Side-chain replacements in a nanobody against a conger eel CARD protein

The site on this target, a CARD domain-containing protein from Conger conger, is a mostly helical surface where charged and polar side chains lie among nonpolar ones. A binder has to cover the nonpolar groups while finding partners for the polar groups it takes away from water. The binder here is a nanobody of 123 residues. Every structure is a model, and every verdict on binding comes from a prediction of the interface rather than from a measurement.

Target sequence: MAQHFIDRHRTALIQRVCDVTAILDRLLECGVVTQSGYDEIQAGNTKQDKMRKLLSGPIHSGGEIAKDALLEILQAQEPFLVEDLKPHKG

Starting nanobody sequence: QVQLVESGGGLVQAGGSLRLSCAASGSIASINSMGWYRQAPGKERELVAAIIDNGRTNYADSVKGRFTISRDNAKNTVYLQMNSLKPEDTAVYYCNFIIWSIRLRRFPLEKYWGKGTPVTVSS

Folding the sequences together gives this model.
Amino acid sequence: MAQHFIDRHRTALIQRVCDVTAILDRLLECGVVTQSGYDEIQAGNTKQDKMRKLLSGPIHSGGEIAKDALLEILQAQEPFLVEDLKPHKG
Amino acid sequence: QVQLVESGGGLVQAGGSLRLSCAASGSIASINSMGWYRQAPGKERELVAAIIDNGRTNYADSVKGRFTISRDNAKNTVYLQMNSLKPEDTAVYYCNFIIWSIRLRRFPLEKYWGKGTPVTVSS
């Protein structure tokens, strides 16, 4: 079973995502994150804490659907990070 | 249905400048981000510059200080100002729009690509 991009790059996403709030806003709008989940994550003290809460909470529990939505949002909001993490050649 | 039309490519001598434009047509709900990619012969397509909905910009290291991405939201248009061009910048340049659609919870964004505009920088 191939590991999802989100799971494969968990540490890099925690360390390098710049604007967690923008990502959370989009996840709330598409229904992947509930309002209560959004509020709990936003209560985190650092960007890293927020990303840990996001990935361990609603992204984990939402399975492949949530992970695919998050990857799409990351491609739009953090395009250089996503490009850097992708494997190069086949 | 969104269609992207690029313009502004061509042949230029090293040290010169070009301004690429990419305009979106059709019904657009909300543009999340816009970017420019390039692909030189025999190379993989690489991200050159991106601008996201809050105005934040990012650039590949190879073009920082020389290229500037900008947008005109009223025209749904993204630009790439390319200054101090080098032969290494020779490539086909593609614009990319990522649009918030909410058609699918799992895939809430749509990605659109232009057909590409060739840029040749001669020494």
């Amino acid at each position: 079973m191939a590991q999802h991009f989100i799971d494969r790059h968990r540490t890099a996403l925690i360390q390098r995502v710049c604007d967690v709030t923008a990502i959370l806003d989009r996840l709330l709008e598409c229904g992947v994150v509930t309002q209560s989940g959004y509020d709990e994550i936003q209560a985190g003290n650092t960007k890293q804490d927020k990303m840990r809460k996001l990935l361990s909470g609603p992204i984990h529990s939402g399975g492949e659907i949530a992970k695919d939505a998050l990857l799409e949002i990351l491609q739009a909001q953090e395009p250089f990070l996503v490009e850097d993490l992708k494997p190069h050649k086949g | 249905q969104v269609q992207l039309v690029e313009s502004g490519g061509g042949l230029v001598q090293a040290g010169g400048s070009l301004r690429l434009s990419c305009a979106a047509s059709g019904s657009i709900a909300s543009i999340n981000s816009m970017g420019w990619y390039r692909q030189a012969p025999g190379k993989e397509r690489e991200l050159v510059a991106a601008i996201i909905d809050n105005g934040r910009t990012n650039y590949a290291d190879s073009v920082k200080g020389r290229f500037t991405i900008s947008r005109d939201n009223a025209k749904n248009t993204v630009y790439l100002q390319m200054n101090s061009l080098k032969p290494e910048d020779t490539a086909v340049y593609y614009c990319n729009f990522i649009i918030w659609s909410i058609r699918l919870r799992r895939f809430p964004l749509e990605k659109y690509w232009g057909k590409g505009t060739p840029v040749t920088v001669s020494s």

Residues are numbered sequentially along each chain, without an antibody numbering scheme. In the starting model, the binder's CDR1 sits at target Ala76 and Gln77, CDR2 extends from target Asp19 and Arg26 to Phe80, and CDR3 lies across the helices bearing target Cys30 and Glu72. All replacements are in the binder. Each mutant is made from, and compared with, the best design so far, called the incumbent.

The first mutant has glutamate in place of Ser33, in CDR1, and the replacement is predicted to impair binding severely. The serine rests on target Ala76 and hydrogen-bonds to its backbone. With glutamate, the model finds no reliable arrangement of the two proteins, so there are no new contacts to read. A long, charged side chain plausibly fits poorly where a small hydroxyl lies so near the target's main chain.

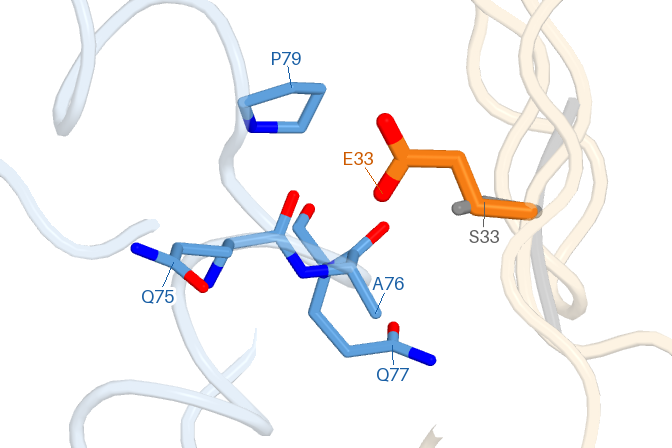
Glutamate in place of Ser33, laid onto the earlier design's pose beside target Gln75, Ala76, Gln77 and Pro79, with the old side chain gray, the new one orange and target residues blue. In every panel, a dashed line is a polar contact in that particular model; the text goes by what most predictions agree on, which may be fewer bonds.

With methionine in place of Ser33 and leucine in place of Phe107, in CDR3, the modelled interface deteriorates. Methionine touches target Ala76 and Pro79 but lacks the serine's hydrogen bond. Leucine keeps the phenylalanine's contact with target Asp68 and trades Glu72 for Ala69, while binder Arg105 lets go of target Gly31 and Val32. Either replacement could be responsible, and the starting design remains the incumbent.

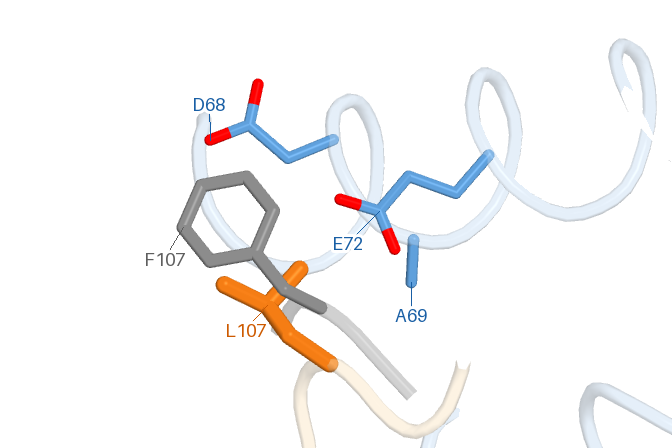
Leucine in place of Phe107, with target Asp68, Ala69 and Glu72.

Glycine in place of Asn58, in CDR2, together with serine in place of Arg106, in CDR3, is computed to be favorable. The asparagine lies against target Phe80, which glycine only grazes. The arginine contacts target Glu64, Ile65 and Ala69 and forms a salt bridge with Asp68, whereas serine has no lasting partner. Nearby, binder Phe107 shifts from target Asp68 toward Ala69, and framework Leu47 gains a backbone hydrogen bond to target Glu83. The smaller residues may let the binder settle differently, but the lost contacts do not explain the gain. Both replacements are carried forward.

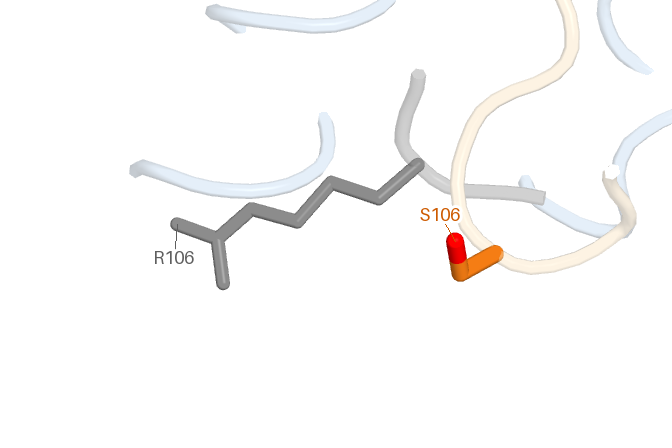
Serine in place of Arg106, with the old binder laid onto the new pose and no target residue close enough to be drawn.

Aspartate in place of Asn32, in CDR1, is predicted to improve binding. The asparagine touches target Ala76 and hydrogen-bonds to Gln77; the aspartate instead forms a salt bridge with target Arg26. Binder Asp53 gives up its own bridge to that arginine, while binder Ser30 gains a hydrogen bond to it and binder Asn54 one to target Asp19. Since the replacement adds a negative charge with little change in size, a better-placed partner for Arg26 is a reasonable explanation. This mutant becomes the incumbent.

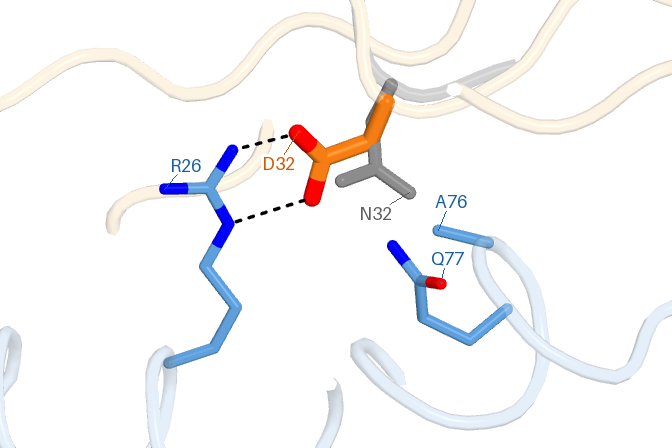
Aspartate in place of Asn32, with target Arg26, Ala76 and Gln77.

The next mutant carries leucine in place of Trp100 and arginine in place of Leu109, both in CDR3, and its modelled interface deteriorates sharply. Tryptophan spans target Arg26, Glu29 and Cys30 and hydrogen-bonds to Glu29. The smaller leucine, which has no side-chain donor, keeps Arg26 but otherwise turns to Ile73 and Ala76. At position 109, arginine gains a salt bridge with target Glu72 and a hydrogen bond to Gln75, but loses the original contact with Ile73. The new polar bonds apparently fail to repay the disturbed packing, though the blame cannot be divided. Neither replacement is kept.

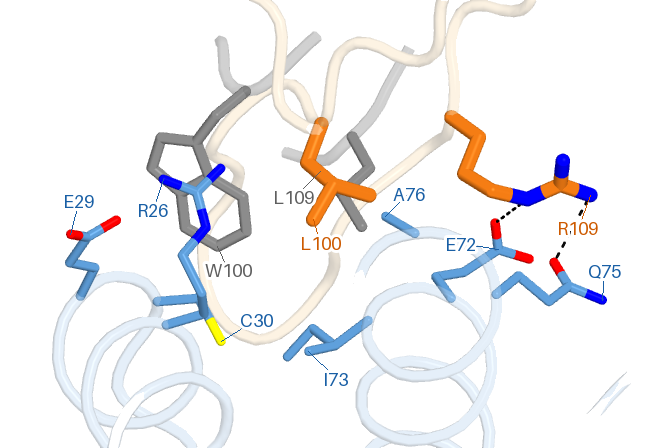
Leucine in place of Trp100 and arginine in place of Leu109, with target Arg26, Glu29, Cys30, Glu72, Ile73, Gln75 and Ala76.

Valine in place of Ile52, in CDR2, accompanied by proline in place of Leu104, in CDR3, is computed to be favorable. Valine lies against target Gln77 and Pro79 just as isoleucine does, and neither residue at position 104 holds a persistent target contact. Elsewhere, binder Asp32 adds a hydrogen bond to target Gln77 and framework Glu44 meets target His88. A shorter branch might allow closer seating, or proline might restrain the loop, but the direct contacts do not decide between these ideas. Both replacements enter the incumbent.

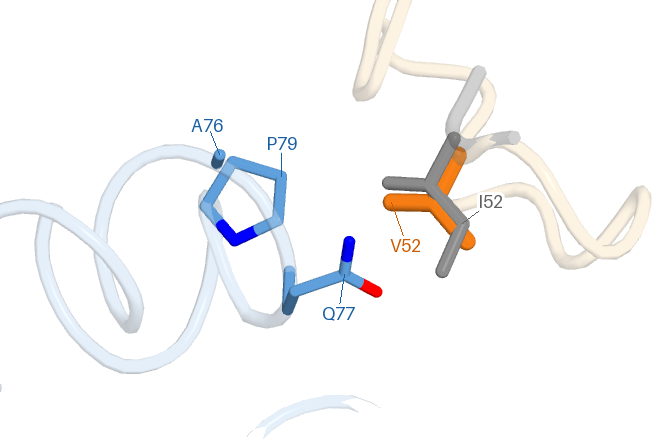
Valine in place of Ile52, with target Ala76, Gln77 and Pro79.

Leucine in place of Phe107, now on its own, is predicted to impair binding. In the incumbent, the aromatic ring lies among target Cys30, Ala69, Glu72 and Ile73. Leucine touches only Asp68 and Glu72, leaving the nonpolar partners for acidic ones. Hydrophobicity alone seems insufficient here, and the ring's breadth probably helps it reach between the helices. Phenylalanine stays.

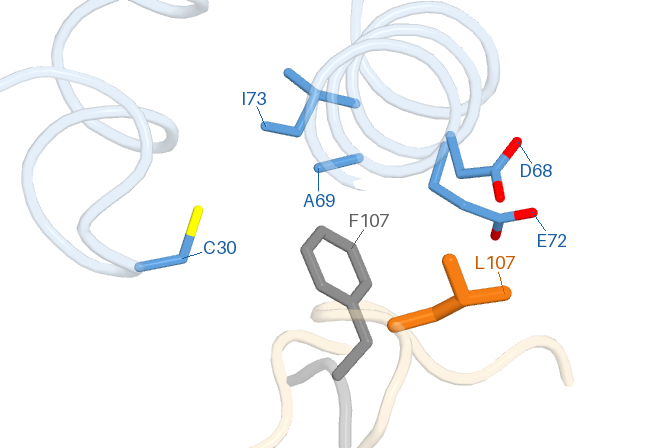
Leucine in place of Phe107, with target Cys30, Asp68, Ala69, Glu72 and Ile73.

Pairing methionine in place of Ser33 with arginine in place of Leu109 is computed to be strongly unfavorable. Methionine again exchanges the hydrogen bond to target Ala76 for contact with Pro79. Arginine touches target Glu72 and Ile73, as leucine does, but this time forms no salt bridge, so its charge may be poorly compensated. Binder Asp32 also loses target Gln77, and binder Pro108 loses target Cys30. The pair is discarded without showing which replacement costs more.

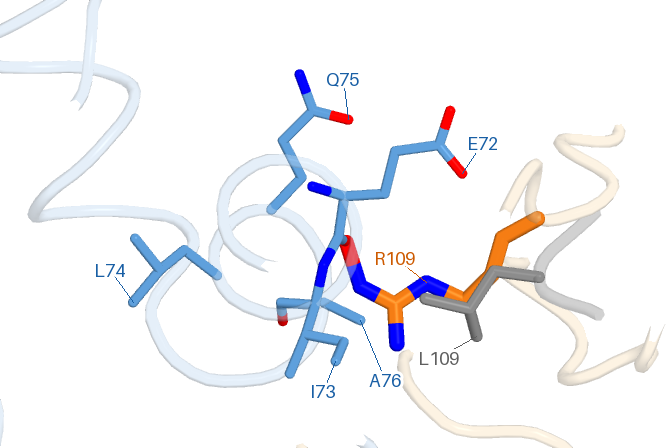
Arginine in place of Leu109, with target Glu72, Ile73, Leu74, Gln75 and Ala76.

When the binder has glycine in place of Tyr59, in CDR2, and valine in place of Leu109, the modelled interface deteriorates greatly. Tyrosine and glycine alike only brush target Phe80. Valine keeps target Glu72 but falls short of Ile73, which binder Trp100 now touches. The shorter side chain may leave that nonpolar spot poorly filled, although removing the tyrosine could also loosen the nanobody's own structure. The incumbent stands.

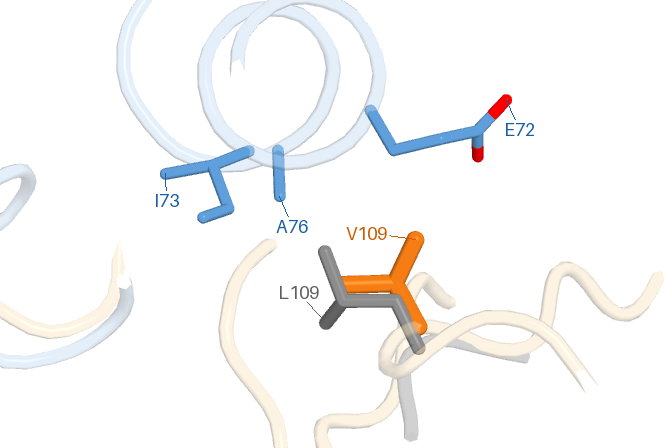
Valine in place of Leu109, with target Glu72, Ile73 and Ala76.

Serine in place of Ala29, in CDR1, combined with leucine in place of Trp100, is predicted to impair binding greatly. Position 29 has no stable target contact with either residue. Leucine abandons target Arg26, Glu29 and Cys30 for Glu72, Ile73 and Ala76, and binder Phe107 leaves target Ala69 and reaches Arg26. This rearrangement suggests that tryptophan helps position CDR3, though an indirect effect of the serine cannot be excluded. Both replacements are dropped.

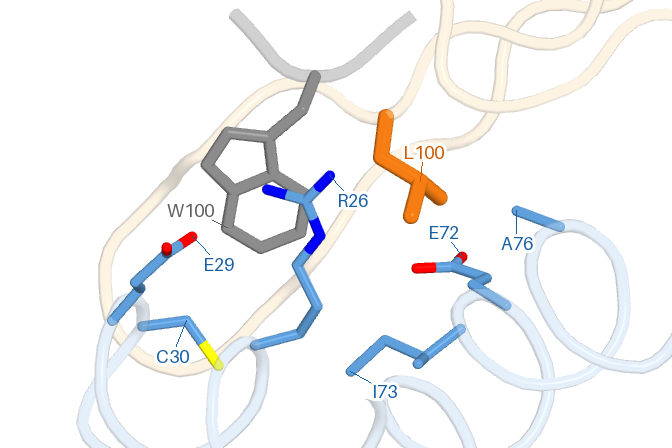
Leucine in place of Trp100, with target Arg26, Glu29, Cys30, Glu72, Ile73 and Ala76.

A mutant with only serine in place of Val52 is computed to be highly unfavorable. Valine covers target Gln77 and Pro79, while serine holds neither. The hydrogen bonds from binder Asp32 to target Gln77 and from binder Leu47 to target Glu83 also disappear. Since isoleucine and valine both make this contact, the position appears to need a branched nonpolar group that a small hydroxyl cannot stand in for. Valine is retained.

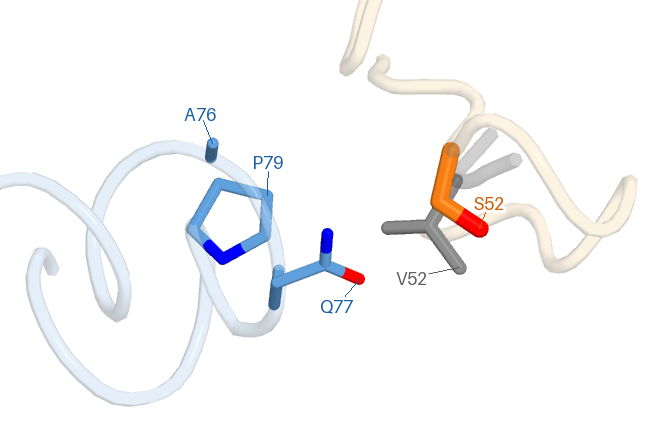
Serine in place of Val52, with target Ala76, Gln77 and Pro79.

Methionine in place of Ser33 and leucine in place of Phe107 return together in the current incumbent, and the modelled interface deteriorates. Methionine reaches target Pro79 without the hydrogen bond to Ala76. Leucine keeps target Ala69 and Glu72 but misses Cys30 and Ile73, and binder Lys111 loses its salt bridge to target Glu72. Because this leucine is computed to be unfavorable alone, the methionine's share remains uncertain. Neither is adopted.

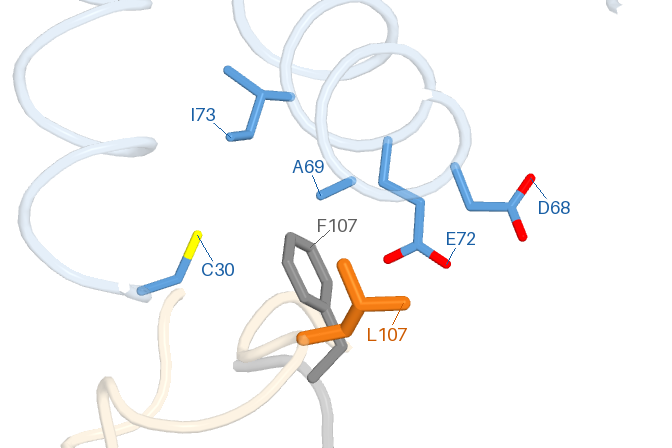
Leucine in place of Phe107, shown with target Cys30, Asp68, Ala69, Glu72 and Ile73.

Glutamine in place of Ser33, with glutamate in place of Arg56 in CDR2, is predicted to impair binding. Glutamine hydrogen-bonds to the backbone of target Gln75 and Ala76 and touches Pro79, so a longer neutral side chain can be accommodated. The arginine contacts target Cys18, hydrogen-bonds to the Gln77 backbone and forms a salt bridge with Glu78; glutamate keeps none of this. Repulsion from Glu78 is a likely contributor, although the pairing prevents a firm assignment. The incumbent is unchanged.

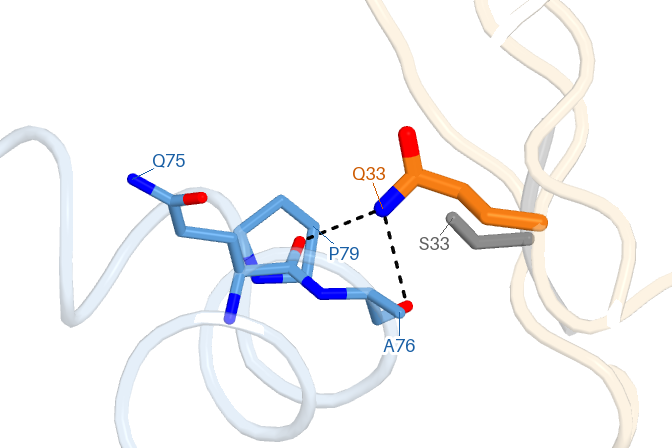
Glutamine in place of Ser33, with target Gln75, Ala76 and Pro79.

With proline in place of Gly58 and tyrosine in place of Trp100, the mutant is computed to be very unfavorable. Proline makes fuller contact with target Phe80 than glycine does, but binder Ala50 loses target Pro79 and Phe80. Tyrosine scarcely reaches target Glu29 and gives up the tryptophan's hydrogen bond and its contacts with Arg26 and Cys30. A smaller aromatic ring may not substitute for the indole, and proline may also strain the CDR2 backbone. Both are set aside.

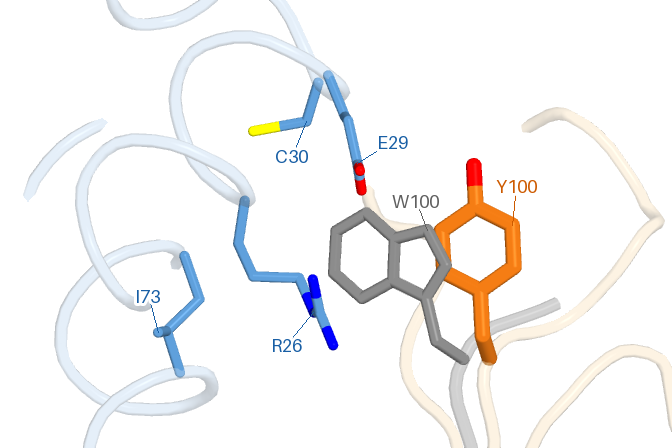
Tyrosine in place of Trp100, with target Arg26, Glu29, Cys30 and Ile73.

Arginine in place of Leu109, unaccompanied this time, makes the modelled interface deteriorate sharply. It forms a salt bridge with target Glu72 but loses the leucine's packing against Glu72 and Ile73, and neighboring binder Pro108 comes away from target Cys30. This replacement could by itself account for the large losses in both earlier mutants containing it. With or without a salt bridge, arginine seems a poor match for a spot that leucine fills with uncharged bulk. Leucine stays.

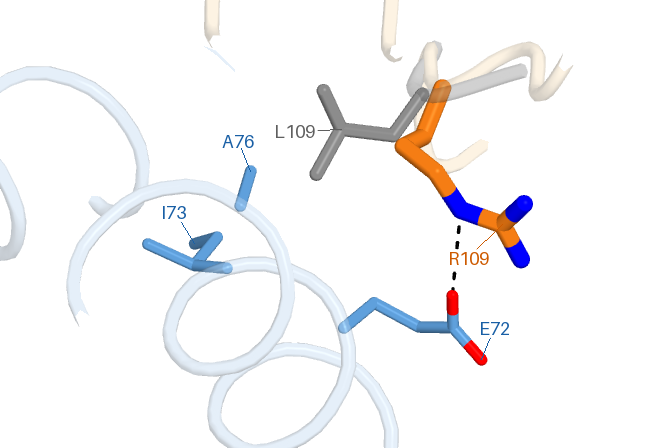
Arginine in place of Leu109, with target Glu72, Ile73 and Ala76.

Isoleucine in place of Ser33 is predicted to impair binding severely. The serine's fit and hydrogen bond at target Ala76 give way to a model with no trustworthy binding arrangement. Size alone is an incomplete explanation, since methionine and glutamine both allow a docked complex. Those side chains are flexible and neutral, whereas isoleucine branches near the backbone and glutamate is charged, either of which may be hard to accommodate here. Serine is kept.

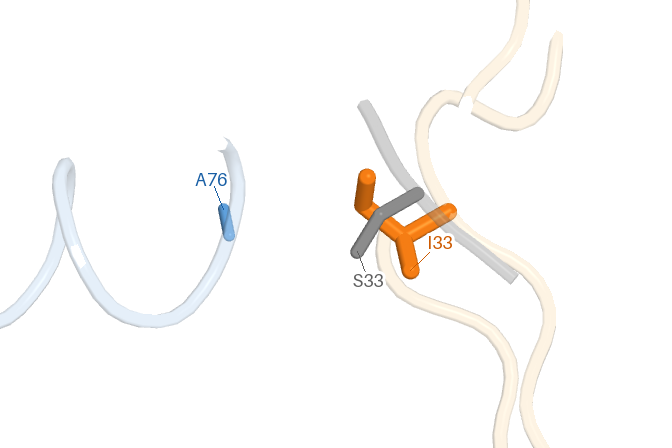
Isoleucine in place of Ser33, with target Ala76.

The best design overall is therefore the sixth mutant, which carries Asp32, Val52, Gly58, Pro104 and Ser106. Its interface is modelled with confidence, and its predicted binding is far better than that of the starting design.

Final nanobody sequence: QVQLVESGGGLVQAGGSLRLSCAASGSIASIDSMGWYRQAPGKERELVAAIVDNGRTGYADSVKGRFTISRDNAKNTVYLQMNSLKPEDTAVYYCNFIIWSIRPRSFPLEKYWGKGTPVTVSS

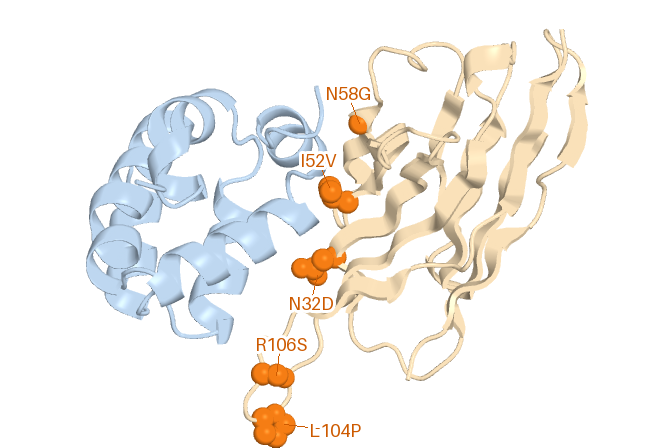
The whole final complex, with the target pale blue, the binder pale orange and the side chains that differ from the start as orange spheres.

Against this target, the predictions favor large nonpolar side chains in the binder's CDR3: phenylalanine at 107 among target Cys30, Ala69, Glu72 and Ile73, and leucine at 109 against Glu72 and Ile73. They also point to tryptophan at 100 across target Arg26, Glu29 and Cys30, although it is never replaced alone. Binder position 52 calls for a branched nonpolar residue on target Gln77 and Pro79, and position 33 for a small serine at the backbone of target Ala76. Charge is favored where it complements the target, at binder Asp32 facing target Arg26 and, less certainly, at binder Arg56 facing target Glu78. Gly58, Pro104 and Ser106 belong to favorable pairs but have no separately established benefit. The predictions argue against glutamate or isoleucine at 33, serine at 52, shrinking the CDR3 rings, and trading the nonpolar fit at 109 for a salt bridge.